Researcher: The target is a peptidyl-prolyl cis-trans isomerase: MPRQPGTYAIFNTSEGNIVCRLFEKDAPKTLQNFTELAEGKREWVHPNTRKKSSDRLYDGTIFHRVIPNFMIQGGDPQGTGMGGPGYQFEDETRGSSHKFDKPGKLAMANAGPNTNGSQFFITVAATDWLTGKHTIFGEVIEGQDVVDKIANLPRGRQDRPNKDVKLQSVEIERV

The starting nanobody, numbered sequentially, is: DVQLVESGGGLVQPGGSLRLSCAASESISGIEILAWYRQGPGEQRELVAVIVGETRTHYADSVKGRFTISRDNAKNMVYLLMSNLRPEDTAVYYCNRPFRNPWGQGTQVTVSS

The two are predicted to dock like this:
């Protein structure tokens, strides 16, 4: 069936494709940040070089942390969990109707309130204790099996897959 | 990043109790979500208990009613009180934030008759 009108993110990973519908009304600032970083339409500061960039931030990044029965985490241009785009912005959790009540939620990782940057995660289980603490800005509509596969890949002590899982690109489709 | 150091593990008989401690290098009062995980022999690391804010908790089904997570922000400590321990609770236990790396060394709990 053709997609309904909306904004979608296509995650082209080394393990297959994941498609998420993005929540334009619930998380407009988060969605603008994510889509502009994905499309190279937003200036950011590379954590390794400390220089400004307008490159497509997510291209060539990895899923640096994967935890079975929880989530997969990526979107760090440094690939360690310590990096970001050189800025932080506020949560969009108030007034949202979305909850972590089932798998397949696309949400912003953070280091506490209002510390969103570029890192995101996609859930593989219900994680309701996260509701209200992380901005949910999309949901998986295709490729949950790819998400589940990545979450269960062999990993080292720090939850990093033994063989890197590449996020080759993030394409934004506006229908 | 906050360093989190686990302690309090040991050898205990089935049915026994232990309290694990997690000491933070900095204030945890601004950290919303803290959790305990464990990894048994040959197993994947699994979430055991979560505390959100001061009082909201979540537990894995395997430990509900036996384990209690708590925090003491004044002392920068997170605790896991484990009661009625079973051999399958044998694992290395880790304290962490859900989206933070790295993991610490953990603390070994061995439940053996």

Every structure and binding outcome here is predicted by computation, not measured.

The first step is E32F/H58L/N96S. Binder Glu32 packs against target Pro113 and Lys133, forming a salt bridge with the lysine. Binder His58 rests on target Trp129, and binder Asn96 grazes target Arg65. Do we lose affinity?

Modeller: Yes, predicted affinity falls, and no reliable pose emerges. Losing the salt bridge may contribute.

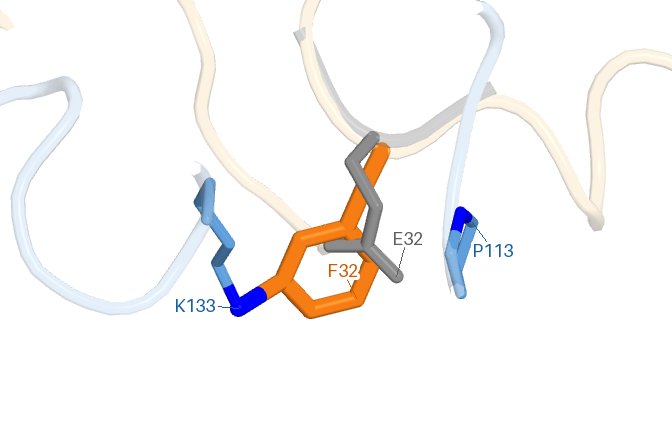
E32F near target Pro113 and Lys133, with old side chains gray, new ones orange and target residues blue. Only one of the repeated predictions is pictured each time, with dashes for its possible hydrogen bonds; the text follows the consensus of the predictions, so the two can differ.

Researcher: Binder Val50 touches target Trp129, while binder Pro98 packs on target Phe70 and hydrogen-bonds through its backbone to target Arg65. How does V50S/P98V affect the favourability of binding?

Modeller: Predicted favourability goes down, and placement becomes uncertain. Serine offers less nonpolar surface, and removing proline may loosen CDR3.

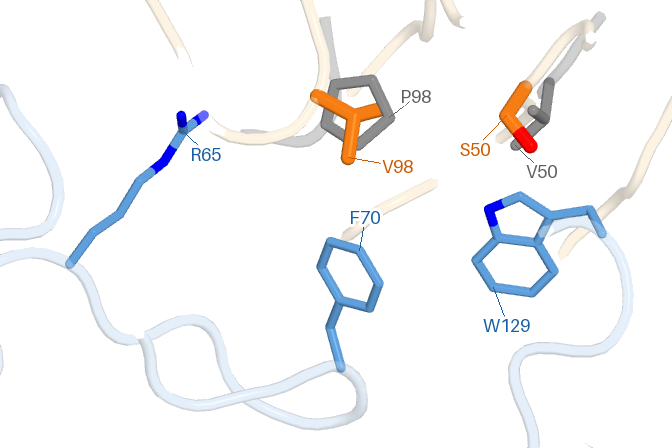
V50S/P98V with target Arg65, Phe70 and Trp129.

Researcher: Should I prioritize I33V/R100Y? Binder Ile33 lies against target Lys133, and the binder's Arg100 backbone bonds to target Arg65.

Modeller: No, predicted binding falls. Without a dependable pose, neither mutation can be singled out.

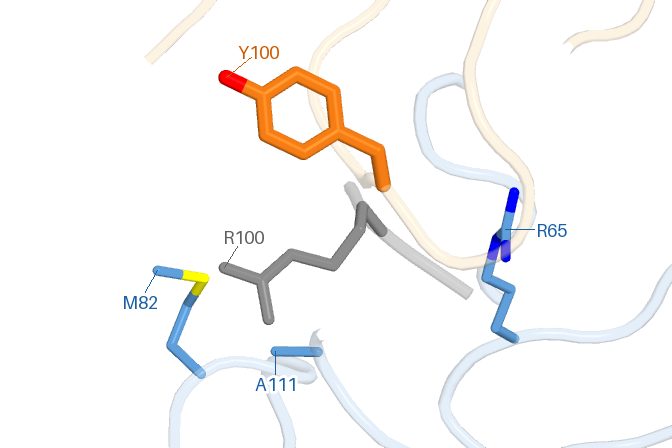
R100Y with target Arg65, Met82 and Ala111.

Researcher: In the binder, Gly30 brushes target Pro113, Val50 meets target Trp129, and Phe99 fills a pocket of target Phe70, Met71, Gln73, Ala109, Phe121, Leu130 and His134. Does G30K/V50I/F99L cost affinity?

Modeller: Yes, predicted affinity drops, with no convincing pose. Leucine may suit the pocket poorly, though its companions could be responsible.

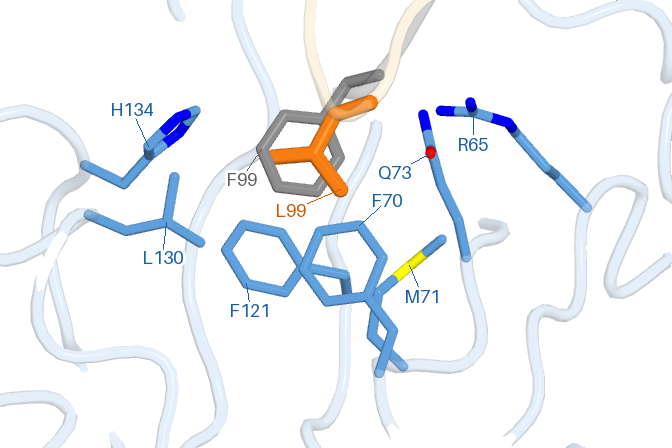
F99L with target Phe70, Met71, Phe121 and His134.

Researcher: How does G30L/N96L/F99I affect favourability? It replaces the binder's pocket phenylalanine and the residues grazing target Pro113 and Arg65.

Modeller: Predicted favourability goes up, making this the parent. Binder Ile99 keeps most pocket contacts, leaves target Met71 and gains a backbone hydrogen bond to target Gln73. Binder Ile33 now reaches target Leu130, although binder Arg56 loses its bond to the target's Trp129 backbone. The new leucines hardly touch the target, so a better-seated loop is plausible, but the credit is shared.

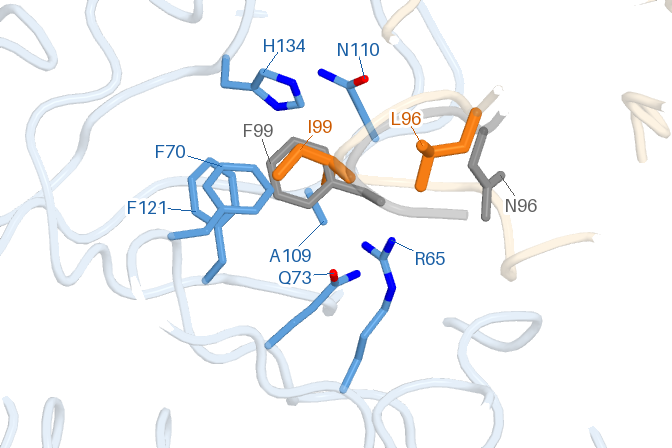
N96L/F99I with target Arg65, Phe70, Gln73 and Phe121.

Researcher: Should I prioritize I33V/I99F? Binder Ile33 packs against target Trp129, Leu130 and Lys133, and binder Ile99 occupies the pocket.

Modeller: No, predicted binding falls sharply and the pose is unresolved. Phenylalanine fitted the starting design, so its fit may depend on the surrounding residues.

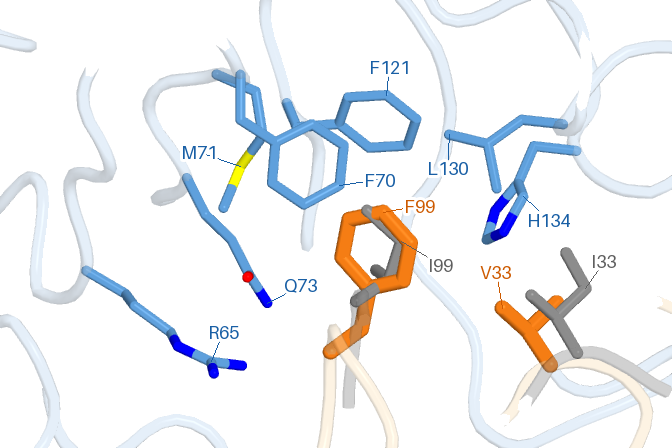
I33V/I99F with target Phe70, Phe121, Leu130 and His134.

Researcher: Binder Arg97 packs on target Ala111 and bonds to its backbone. Binder Arg56 skims target Trp129 and Thr131, and binder Pro102 skims target Gln158. With R56E/R97I/P102G, do we lose affinity?

Modeller: Yes, predicted affinity falls. In the binder, Glu56 and Gly102 make no lasting contact, and Ile97 only grazes target Arg65. Binder Arg100 gains target Asn110, but binder Ile33, Val52 and Pro98 lose contacts with target Leu130, Trp129 and Arg65, respectively, suggesting a wider loosening.

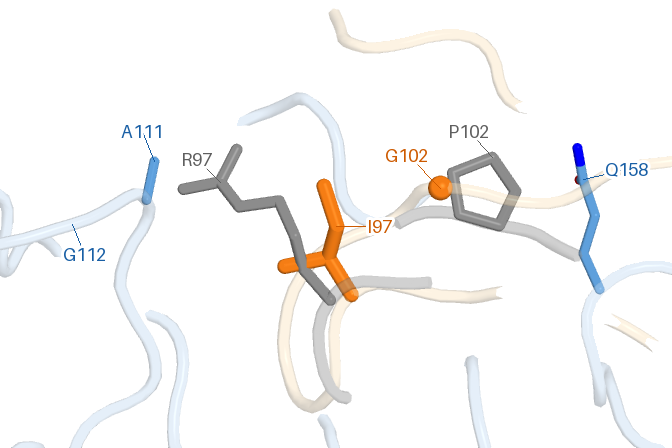
R97I/P102G with target Ala111, Gly112 and Gln158.

Researcher: Binder Ile33 and Val52 both meet target Trp129 and Lys133, and binder Pro98 touches target Arg65, Phe70 and Trp129. What does I33F/V52P/P98I do to favourability?

Modeller: It goes down steeply in the prediction, leaving no trustworthy pose. Phenylalanine may crowd the interface, and exchanging prolines could reshape the loops.

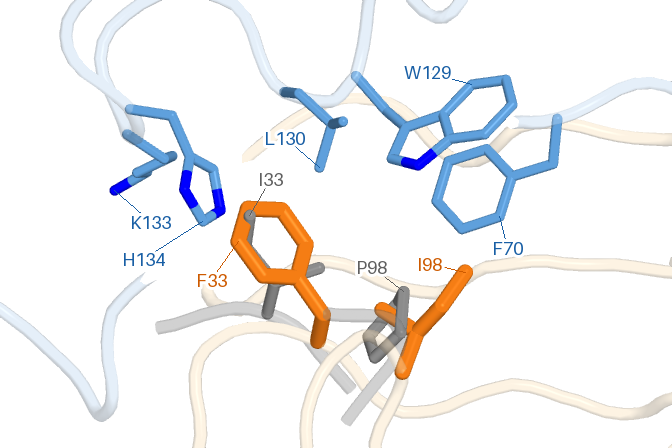
I33F/P98I with target Phe70, Trp129 and Lys133.

Researcher: Should I prioritize I31D/N101G? Binder Ile31 has no stable contact, and binder Asn101 only brushes target Arg65.

Modeller: Yes, predicted binding rises greatly, and this becomes the parent. Binder Asp31 packs on target Pro113 and takes over the salt bridge to target Lys133 from binder Glu32. Binder Gly101 still grazes target Arg65. The binder's Trp103 backbone gains a bond to target Arg157, though binder Arg45 sits near that like charge and binder Val52 leaves target Trp129. Aspartate may pair better with the lysine while glycine eases the CDR3 turn.

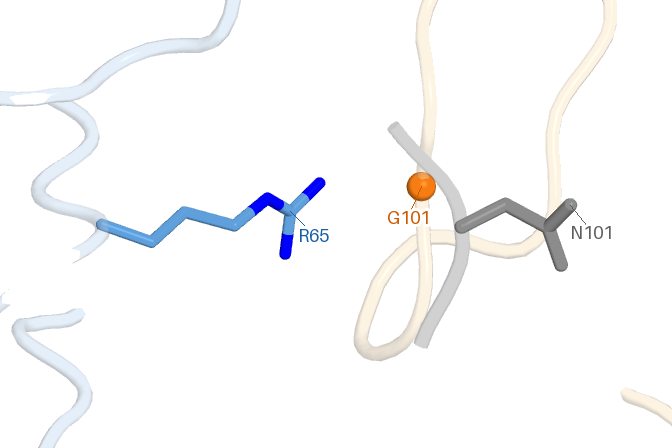
N101G beside target Arg65.

Researcher: Binder Val50 and His58 rest on target Trp129, and binder Ile99 sits in the pocket, its backbone now bonded to target Arg65. Does V50F/H58I/I99L cost affinity?

Modeller: Yes, predicted affinity plunges, and no pose is credible. All three remain hydrophobic or become so, which suggests that shape matters too.

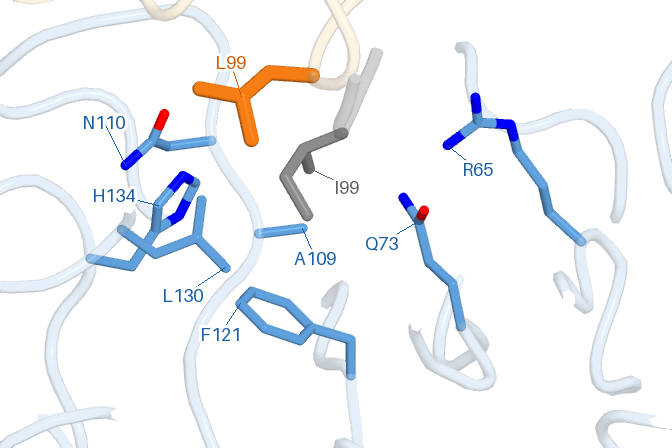
I99L, laid onto the parent's pose, with target Arg65, Phe121 and His134.

Researcher: How does D31I/I33V/R100Y affect favourability? In the binder, Asp31 pairs with target Lys133, Ile33 packs on target Trp129, Leu130 and Lys133, and Arg100 touches target Ala111.

Modeller: Predicted favourability goes down. Binder Ile31 disengages, binder Val33 misses target Leu130, and binder Arg56 and Trp103 lose bonds to target Thr131 and Arg157. Binder Glu32 resumes the salt bridge, binder Tyr100 adds target Asn110, and binder Arg97 bonds to target Ala111, but these apparently fail to compensate.

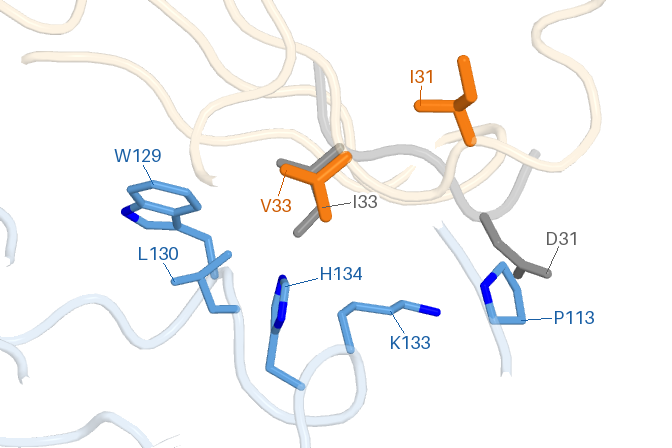
D31I/I33V with target Pro113, Trp129, Leu130 and Lys133.

Researcher: Should I prioritize D31I/I99L/G101N? It replaces the binder's partner for target Lys133, its pocket isoleucine and its glycine beside target Arg65.

Modeller: No, predicted binding falls heavily. Binder Ile31 again disengages, leaving the salt bridge to binder Glu32, and binder Asn101 barely reaches target Gln158. Binder Leu99 gains target Met71 but loses target Ala109 and the bond to target Arg65, while binder Trp103 loses its bond to target Arg157. Reversing the last gain probably contributes, alongside the altered pocket fit.

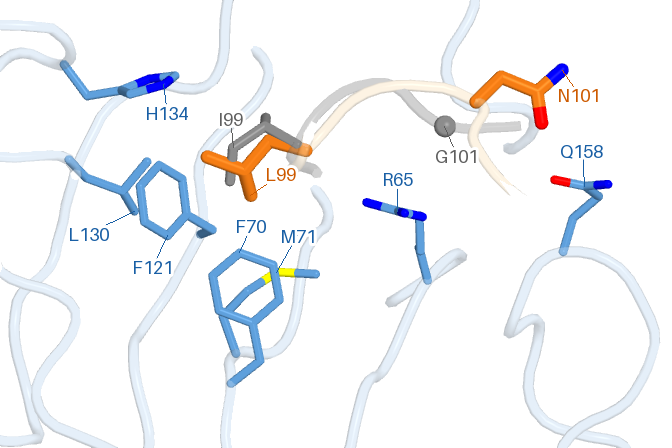
I99L/G101N with target Arg65, Phe70, Met71 and Gln158.

Researcher: Binder Asp31 holds target Lys133, binder Pro98 meets target Arg65, Phe70 and Trp129, and binder Arg100 touches target Ala111. With D31A/P98G/R100Y, do we lose affinity?

Modeller: Yes, a great deal in the prediction, which settles on no pose. Alanine cannot form a salt bridge, and glycine lacks proline's rigidity and packing surface.

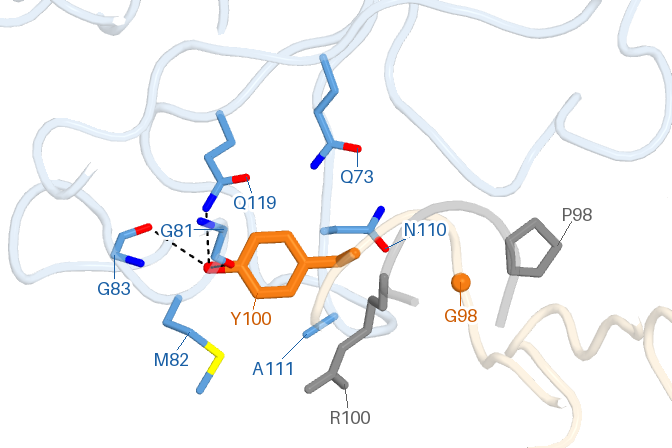
P98G/R100Y with target Gln73, Met82, Asn110 and Ala111.

Researcher: How does V50I/P98L/R100Y affect favourability? Binder Val50 and Pro98 both contact target Trp129, and binder Arg100 lies on target Ala111.

Modeller: Predicted favourability drops sharply, with placement again unclear. Binder Asp31 is retained, so it evidently cannot secure the interface alone.

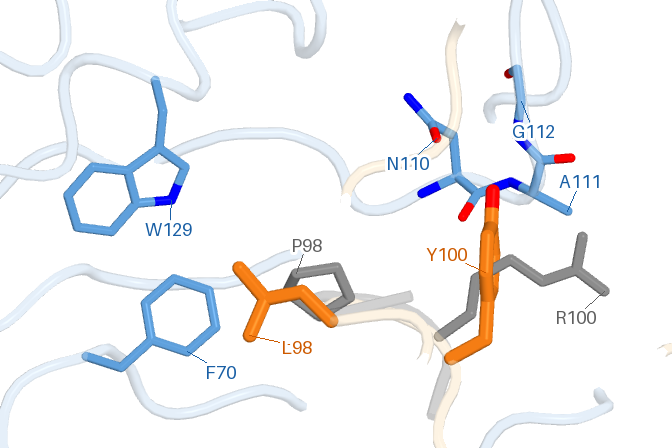
P98L/R100Y with target Phe70, Ala111 and Trp129.

Researcher: Should I prioritize I33V/R97I? Binder Ile33 packs on target Trp129, Leu130 and Lys133, while binder Arg97 now just grazes target Arg65.

Modeller: Yes, predicted binding rises, giving a new parent. Binder Val33 keeps those contacts, and binder Ile97 makes no steady ones, so contacts don't explain the gain. Removing a positive charge near target Arg65 might help. Both mutations appeared in earlier losses, so context seems to matter.

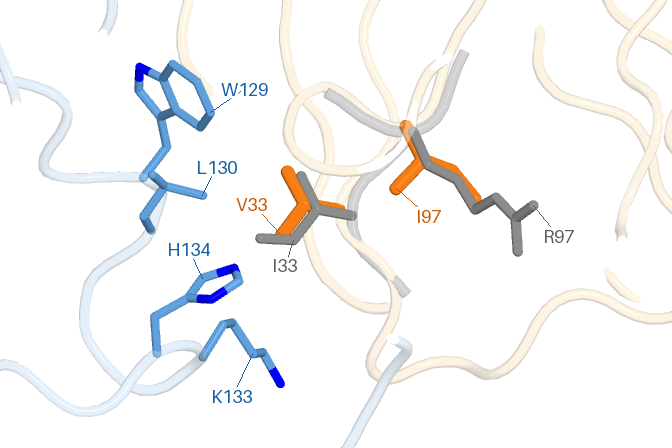
I33V/R97I with target Trp129, Leu130, Lys133 and His134.

Researcher: Binder Asp31 contacts target Pro113 and Lys133, and binder Gly101 skims target Arg65. Does D31S/G101I cost affinity?

Modeller: Yes, predicted affinity falls steeply, without a reliable pose. Serine lacks the charge, and isoleucine may strain the turn.

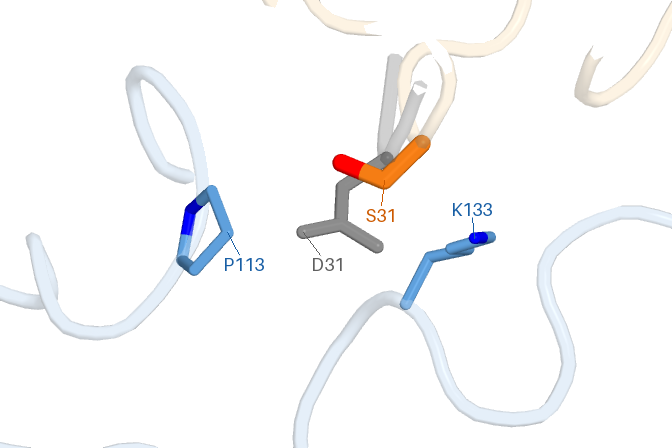
D31S with target Pro113 and Lys133.

Researcher: And how does V52I/G101V affect favourability? Binder Val52 packs on target Lys133, and binder Gly101 still borders target Arg65.

Modeller: Predicted favourability goes far down, and the pose is uncertain. Asp31 stays in the binder this time, so a branched residue replacing glycine is a suspect, as is the larger Ile52.

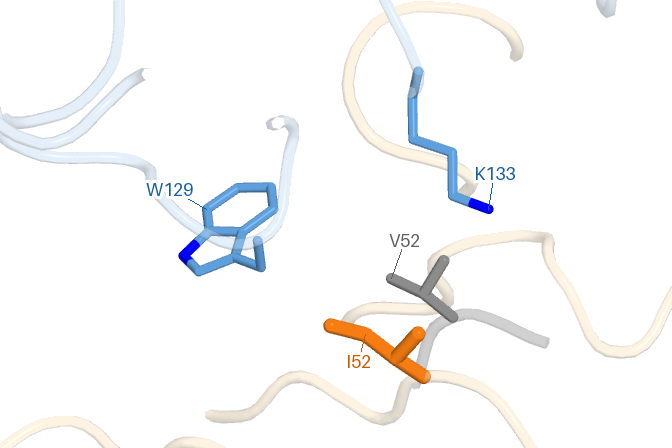
V52I with target Trp129 and Lys133.

Researcher: Which design is best overall?

Modeller: The one carrying G30L/I31D/I33V/N96L/R97I/F99I/N101G, predicted to bind far better than the start, with a confidently modelled interface: DVQLVESGGGLVQPGGSLRLSCAASESISLDEVLAWYRQGPGEQRELVAVIVGETRTHYADSVKGRFTISRDNAKNMVYLLMSNLRPEDTAVYYCLIPIRGPWGQGTQVTVSS

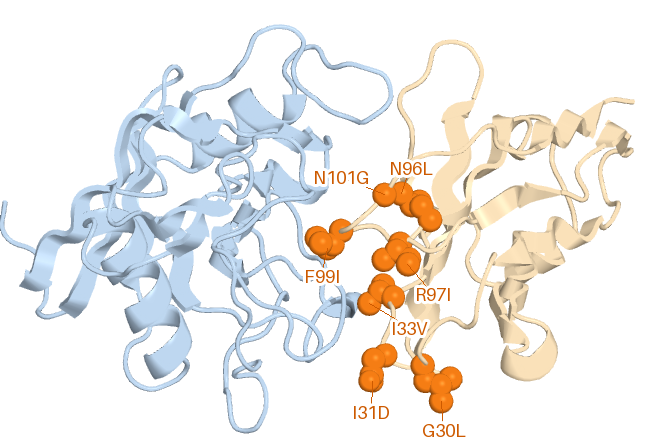
The final complex, with the target pale blue, the binder pale orange and changed side chains as orange spheres.

Researcher: What does this target want from a binder?

Modeller: The predictions favor isoleucine at binder position 99, in the hydrophobic pocket around target Phe70 and Phe121, with Pro98 beside it and both backbones bonded to target Arg65. They favor an acidic binder Asp31 facing target Lys133, and a flexible binder Gly101. Binder Val33, Leu47, Val50 and His58 pack around target Trp129, with binder Val52 on target Lys133. Binder framework residues Gln44, Arg45 and Trp103, never varied, engage target Pro68 and Arg157 through Asp159.

On the binder, the predictions argue against removing Asp31, replacing Val50, Val52, Pro98 or Gly101, or introducing Leu99 or Tyr100. Every step changes several residues, so these preferences describe combinations more firmly than single mutations.